Fitting a nanobody to a Weeksellaceae four helix bundle protein

An arginine on one of the target's helices meets a glutamate of the starting nanobody in a salt bridge. Around it, this four helix bundle protein from Weeksellaceae presents a mixture of charged, amide and hydrophobic side chains. All structures and binding effects here are computed, not measured, and may be mistaken.

Target: MNKIKINLDKSNLNAIVYILMNFEIPVEASNFAFKALLSICEDVCIKLEKKAITERKNTKNFNISLKYFEAFALENVLRLFLDQNNEEHYILNSARLVANQINAKL

Starting nanobody: QVQLQESGGGLVQPGGSLRLSCAASGSISRLSSVGWYRQPPGKQREWVATIERRGTLTYADSVKGRFAISRDNAKNTVYLQMNDLKPEDTAVYYCNAKSLLENSWGQGTQVTVSS

Here is the predicted structure of the unmutated complex.
């Protein structure tokens, strides 16, 4: 089973969790395929929240392993978020880091 | 689906420069991301540089300040200017075009930085 590993720190991880908990679907992306990706990302968010608790005192980077379909769904949701949002530089940069790492390995 | 063809790779001495080109068969201006990735010998493919749909340029830390990504939308071409090349930059370089649910890769072009 091929796992996709992403490398990030706790602040990056918290930013990704924030995105997944607060992202609102634009009307253009409310198609059936994207709804399926969001459903997968609900489970990914739970996994990432648990990891964030485990790593809450860690000051170094760590790896998170995702199944292929989890990584695929997460990247596409992060790409849509990046298409729509111009606000927090750190939040956007965390999304870029994760999405680009996933894309390299898919 | 967009087809991609890289060119511009080759052998260069440390400190040298190369410019990679990626010709796309269709429009690249509205894709979620367009960019460059590389696969060093014996390693997994890694991200190098991207242009996002909104125009933001983003670089991996290892190439920041040495590489410059650009695009020419009229020619549907993406470029990677590589300066101050190091042996660690040796890899097959791949062009990528990413949209929602779709991903297109070129065939790769070899860059070798060696004395």
């Amino acid at each position: 089973m091929n796992k996709i590993k992403i490398n990030l720190d706790k602040s990056n991880l918290n930013a990704i969790v924030y995105i997944l908990m607060n992202f609102e679907i634009p009307v253009e992306a409310s198609n059936f395929a994207f709804k399926a990706l969001l459903s997968i990302c609900e489970d990914v968010c739970i996994k990432l929240e648990k990891k964030a608790i485990t790593e809450r005192k860690n000051t170094k980077n760590f790896n998170i392993s995702l199944k292929y379909f989890e990584a695929f769904a997460l990247e596409n949701v992060l790409r849509l978020f990046l298409d729509q949002n111009n606000e927090e530089h750190y939040i956007l940069n965390s999304a870029r880091l994760v999405a680009n790492q996933i894309n390299a390995k898919l | 689906q967009v087809q991609l063809q890289e060119s511009g790779g080759g052998l260069v001495q440390p400190g040298g420069s190369l410019r990679l080109s990626c010709a796309a068969s269709g429009s690249i201006s509205r894709l979620s991301s367009v960019g460059w990735y590389r696969q060093p010998p014996g390693k997994q493919r890694e991200w190098v540089a991207t242009i996002e749909r909104r125009g933001t340029l983003t670089y991996a830390d290892s190439v920041k300040g040495r590489f410059a990504i650009s695009r020419d939308n009229a020619k549907n071409t993406v470029y990677l200017q590589m300066n101050d090349l190091k042996p660690e930059d040796t890899a097959v370089y791949y062009c990528n075009a990413k949209s929602l649910l779709e991903n297109s890769w070129g065939q790769g072009t070899q860059v070798t930085v060696s004395s």

Residues are numbered sequentially along each chain, without an antibody numbering scheme. Each mutant is made from, and compared with, the working design, the best one so far.

1. Problem: The binder's E52, in CDR2, lies against that arginine, the target's R96, and forms the salt bridge. What does E52L do? Solution: Predicted affinity falls sharply, and the replacement is dropped. No reliable pose emerges. Leucine offers neither charge nor hydrogen bonding, so it probably makes a poor partner for arginine.

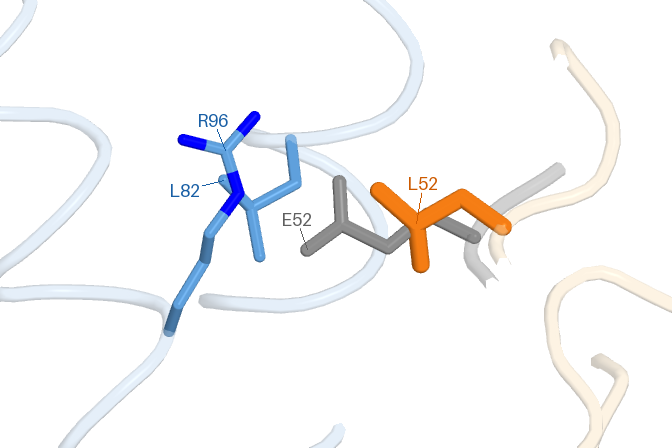
E52L is overlaid on the earlier pose near target L82 and R96, with the old side chain gray, the new one orange and target residues blue. The close-ups each come from a single predicted structure, whose polar contacts are dashed; only those that persist from model to model count as bonds in the text.

2. Problem: Aromatic rings can stack against arginine. How does E52Y fare in place of the binder's salt bridge to target R96? Solution: It is far inferior by the score, and E52 stays. The model cannot place this mutant with confidence, suggesting that a ring and hydroxyl do not substitute for the carboxylate.

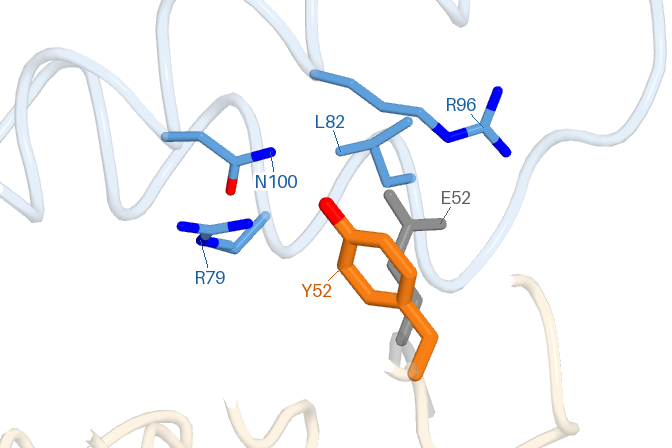
E52Y is overlaid on the earlier pose near target R79, L82, R96 and N100.

3. Problem: The binder's S33, in CDR1, only grazes target R79. What follows from S33R? Solution: The replacement is predicted to impair binding and is set aside. Its pose is uncertain, but a long, positive side chain could crowd or repel R79.

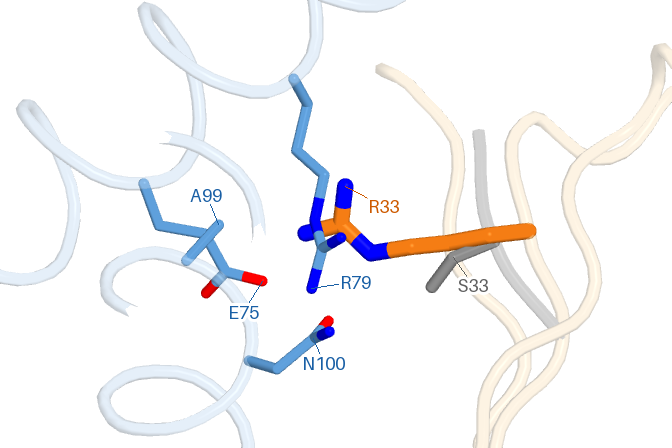
S33R is overlaid on the earlier pose near target E75, R79, A99 and N100.

4. Problem: What if E52W puts the largest aromatic side chain where the binder's glutamate pairs with target R96? Solution: The predicted effect is strongly negative, so the working design is unchanged. There is no dependable pose to inspect. Lost charge and added bulk may both contribute.

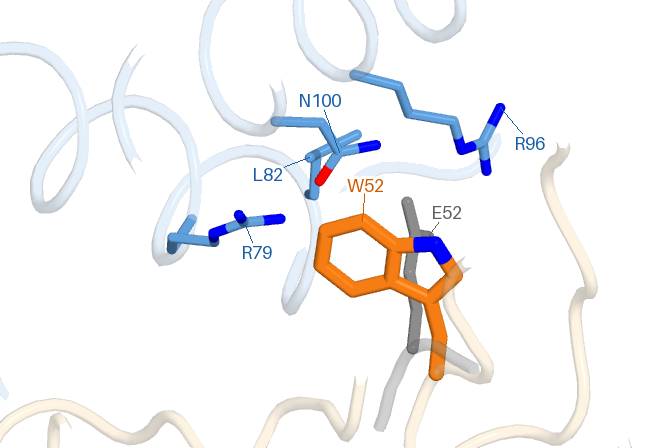
E52W is overlaid on the earlier pose near target R79, L82, R96 and N100.

5. Problem: The binder's R54, in CDR2, hydrogen bonds to the backbone of target D83 and rests against N86. What is the effect of R54T? Solution: Predicted affinity rises, and this mutant becomes the working design. T54 merely brushes target L82 and D83, so the contacts do not explain the gain. Removing a flexible, positive side chain from the neighborhood of target R96 may help.

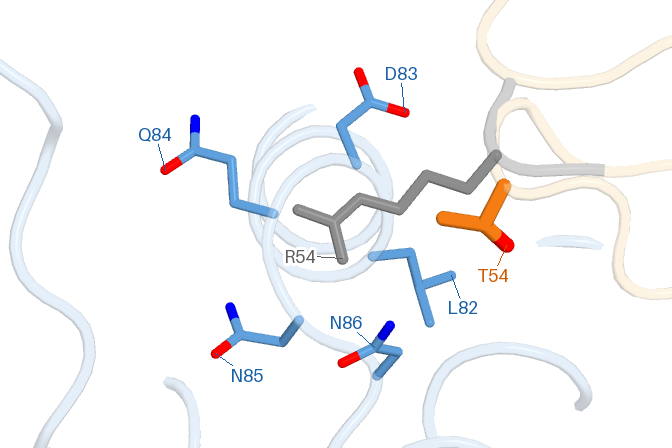
R54T is shown with target L82, D83, Q84, N85 and N86.

6. Problem: In CDR3, the binder's L101 sits against target F34 and F72, while its backbone hydrogen bonds to N76. What does L101P change? Solution: The two designs are about level by the score, and leucine is retained. Proline only skims target F72 and N76. Binder K98 trades its hydrogen bond to N76 for a salt bridge with E75, binder L100 settles against N76, and binder S32 stops packing on R79. These gains and losses may roughly cancel.

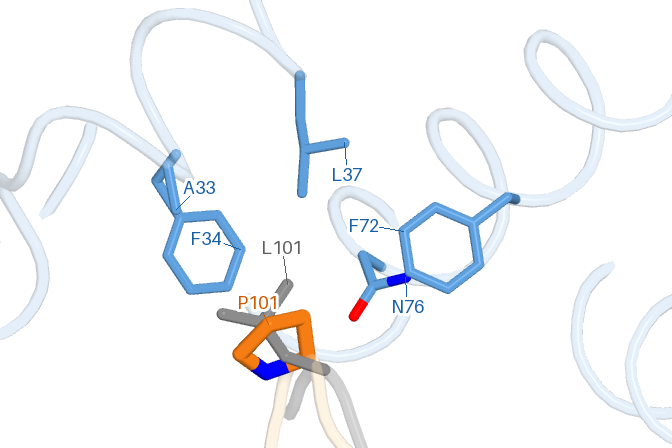
L101P is shown with target A33, F34, L37, F72 and N76.

7. Problem: E52D keeps the charge that pairs the binder with target R96 but shortens the side chain by one carbon. What happens? Solution: It is predicted to impair binding severely and is discarded. The nanobody adopts a different pose, with D52 against target M21. Charge alone seems insufficient, and the reach of glutamate probably matters too.

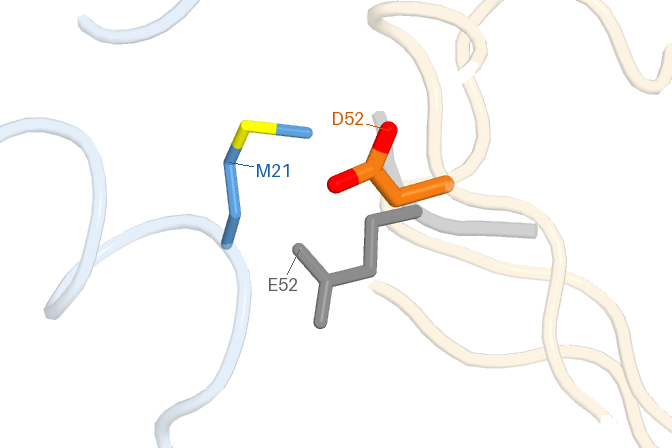
E52D is shown near target M21, with the old binder overlaid on the new pose.

8. Problem: Binder S32 touches target R79 and hydrogen bonds to D83, binder S33 grazes R79, and binder N96 in CDR3 hydrogen bonds to target N103. How does S32A/S33I/N96Q perform? Solution: Predicted affinity drops steeply, and none of the replacements is kept. No trustworthy pose is found. Losing a hydroxyl, adding bulk or lengthening an amide could each disturb the fit, but their effects cannot be separated.

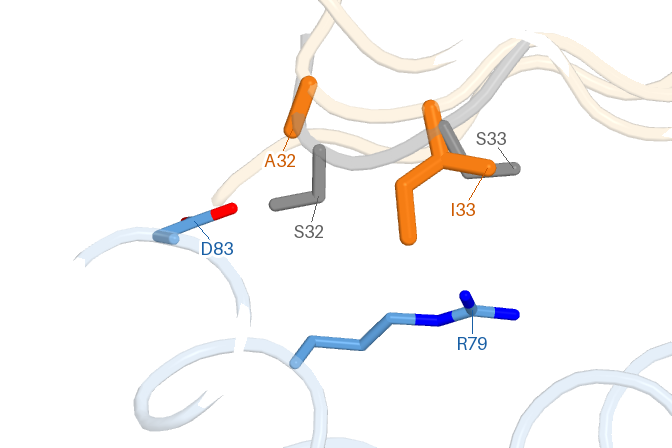
S32A and S33I are overlaid on the earlier pose near target R79 and D83.

9. Problem: The binder's R53, in CDR2, lies against target D83 and forms a salt bridge with it. What comes of R53S? Solution: This mutant is superior by the score, so S53 joins T54 in the working design. Serine hydrogen bonds to D83. A short polar group may satisfy the aspartate without the cost of immobilizing a long arginine.

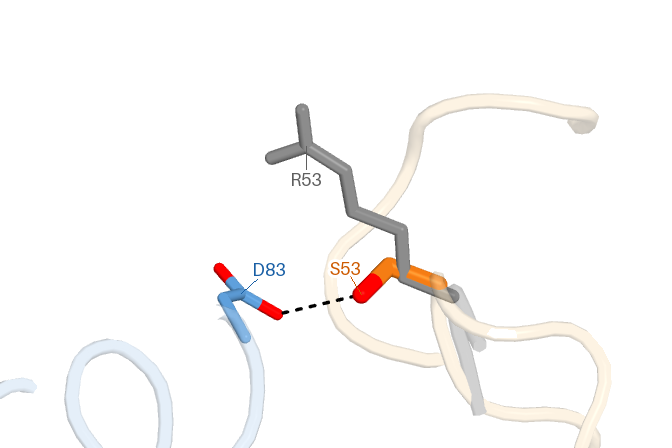
R53S is shown with target D83.

10. Problem: How does a small hydroxyl serve when E52S replaces the binder's salt bridge partner for target R96? Solution: The predicted effect is large and negative, and glutamate remains. The pose is unresolved. Serine has neither glutamate's charge nor its length, a combination that every replacement tried here lacks.

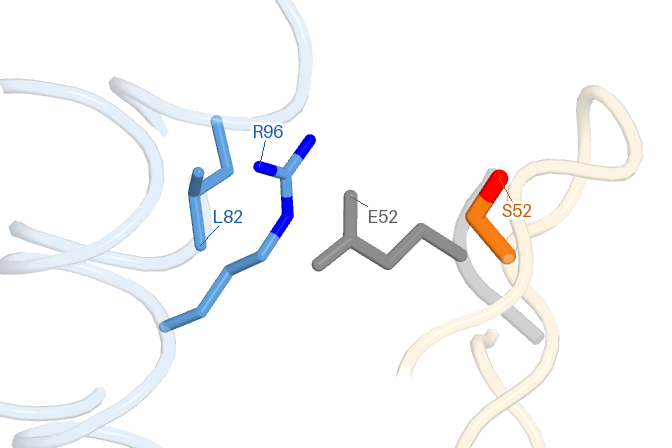
E52S is overlaid on the earlier pose near target L82 and R96.

11. Problem: The binder's K98, in CDR3, rests on target E75 and hydrogen bonds to N76. What does the neutral amide of K98Q do? Solution: Predicted affinity falls, and lysine is kept. Q98 hydrogen bonds to target E75, R79 and N103, yet these bonds do not compensate. Lysine's length, or its positive charge near E75, may be worth more.

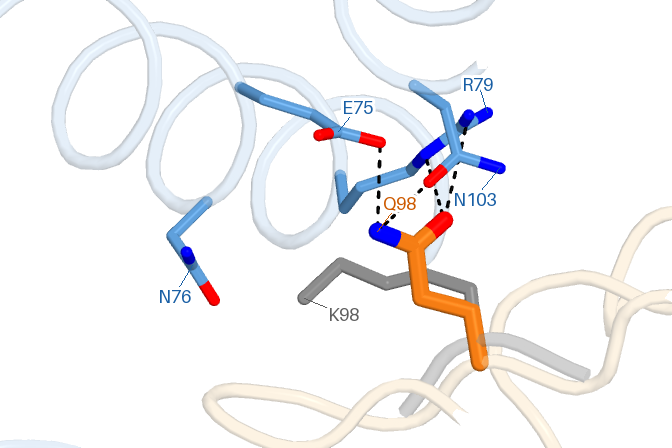
K98Q is shown with target E75, N76, R79 and N103.

12. Problem: Binder S32 contacts target R79 and hydrogen bonds to D83. What is the result of S32R? Solution: The mutant is greatly inferior by the score and goes no further. R32 forms a salt bridge with D83, and binder T50 gains a hydrogen bond to target N100. However, the binder loses the E52 salt bridge and T58 packing at target R96, along with the S53 hydrogen bond to D83. The larger residue appears to win its ion pair at the expense of CDR2's fit.

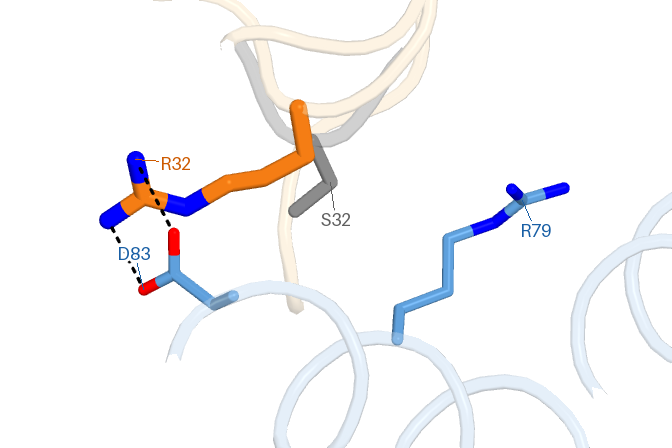
S32R is shown with target R79 and D83.

13. Problem: Binder S32 engages target R79 and D83, binder T50 in CDR2 lightly touches target N100, and binder N96 hydrogen bonds to target N103. What does S32N/T50H/N96Y bring? Solution: Together they are predicted to impair binding heavily, and all are dropped. The complex cannot be modelled reliably. Each side chain grows, so crowding is plausible, though no single replacement can be blamed.

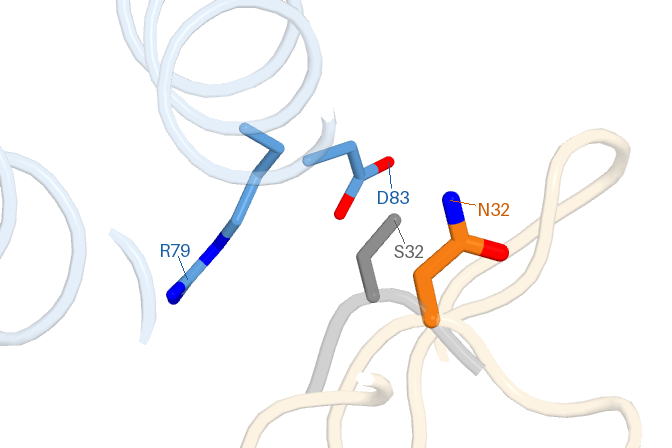
S32N is overlaid on the earlier pose near target R79 and D83.

14. Problem: The binder's T56 in CDR2 grazes target R96, its S99 in CDR3 grazes target N76, and its own N103 hydrogen bonds to the target's N103. How does T56D/S99G/N103T compare? Solution: The combination is predicted to improve binding and becomes the working design. D56 packs against target R96 in a salt bridge, while G99 lightly touches N76 and R79, and T103 just reaches target N103. Binder E52 gives up its salt bridge and, like T50, now hydrogen bonds to target N100. Binder T54 gains a hydrogen bond to R96, and S32 loses its contacts with R79 and D83. This reorganized polar network may explain the gain, but no replacement can be credited alone.

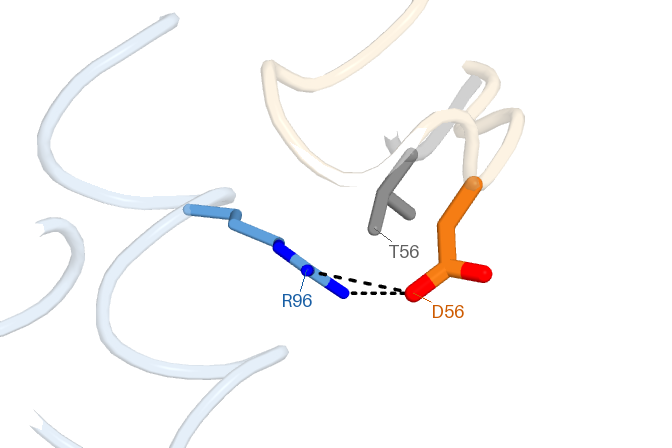
T56D is shown with target R96.

15. Problem: Binder K98 now lies against target E75, R79 and N103. What does K98Q do in this setting? Solution: Predicted affinity falls a long way, further than before, and K98 stays. Glutamine retains only the packing against R79. As earlier, a shorter, uncharged side chain seems less suited to the space beside E75.

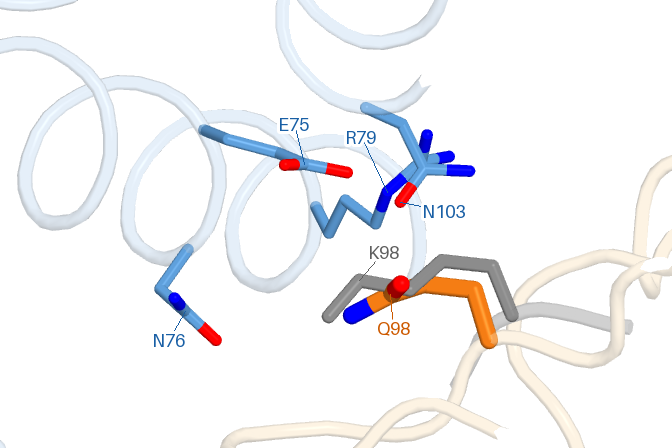
K98Q is shown with target E75, N76, R79 and N103.

16. Problem: The binder's T103 makes only slight contact with target N103. What is the effect of T103M? Solution: The predicted effect is strongly negative, and threonine is retained. No convincing pose results, so the cause is unclear. A long hydrophobic side chain may fit poorly where the smaller, polar asparagine and threonine are accommodated.

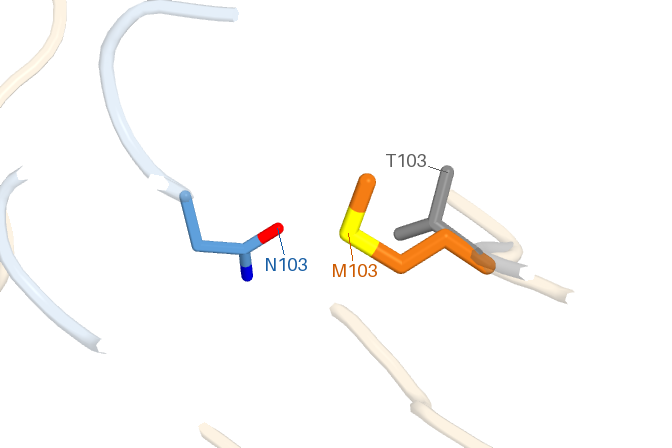
T103M is overlaid on the earlier pose near target N103.

The best design overall carries R53S/R54T/T56D/S99G/N103T. It is far superior to the start by the score, and its interface is predicted with confidence.

Final nanobody: QVQLQESGGGLVQPGGSLRLSCAASGSISRLSSVGWYRQPPGKQREWVATIESTGDLTYADSVKGRFAISRDNAKNTVYLQMNDLKPEDTAVYYCNAKGLLETSWGQGTQVTVSS

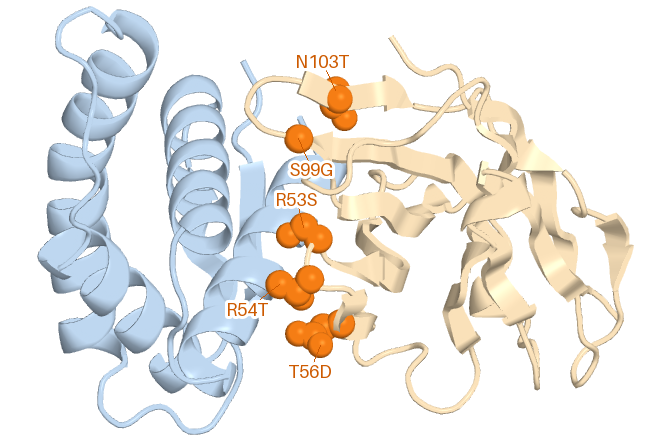
The whole final complex is shown with the target pale blue, the binder pale orange and side chains that differ from the start as orange spheres.

What does this target want from a binder? The predictions favor acidic and small polar side chains around target R96 and N100. Binder D56 supplies the salt bridge to R96 and T54 a hydrogen bond, while E52 lies against R96 and joins T50 in hydrogen bonding to N100. Near target D83, serine at binder position 53 and threonine at 54 are preferred to arginines.

In CDR3, the predictions favor lysine at 98, spanning target E75, R79 and N103, and a compact polar residue at 103. Binder L100 covers target R79 and L80, and L101 meets F34, F72 and N76, although proline does about as well there in an earlier design. Binder N96 and Y37 hydrogen bond to target N103, R45 bonds to the backbone of A104, W47 rests on N100, and L31 rests on D83. These contacts persist or appear in the final model, but none is tested by a single replacement.

The changes to avoid, according to the predictions, are replacing binder E52, even with aspartate, putting arginine at 32 or 33, exchanging K98 for glutamine, and placing methionine at 103. A new salt bridge or hydrogen bond is best judged together with the contacts it displaces.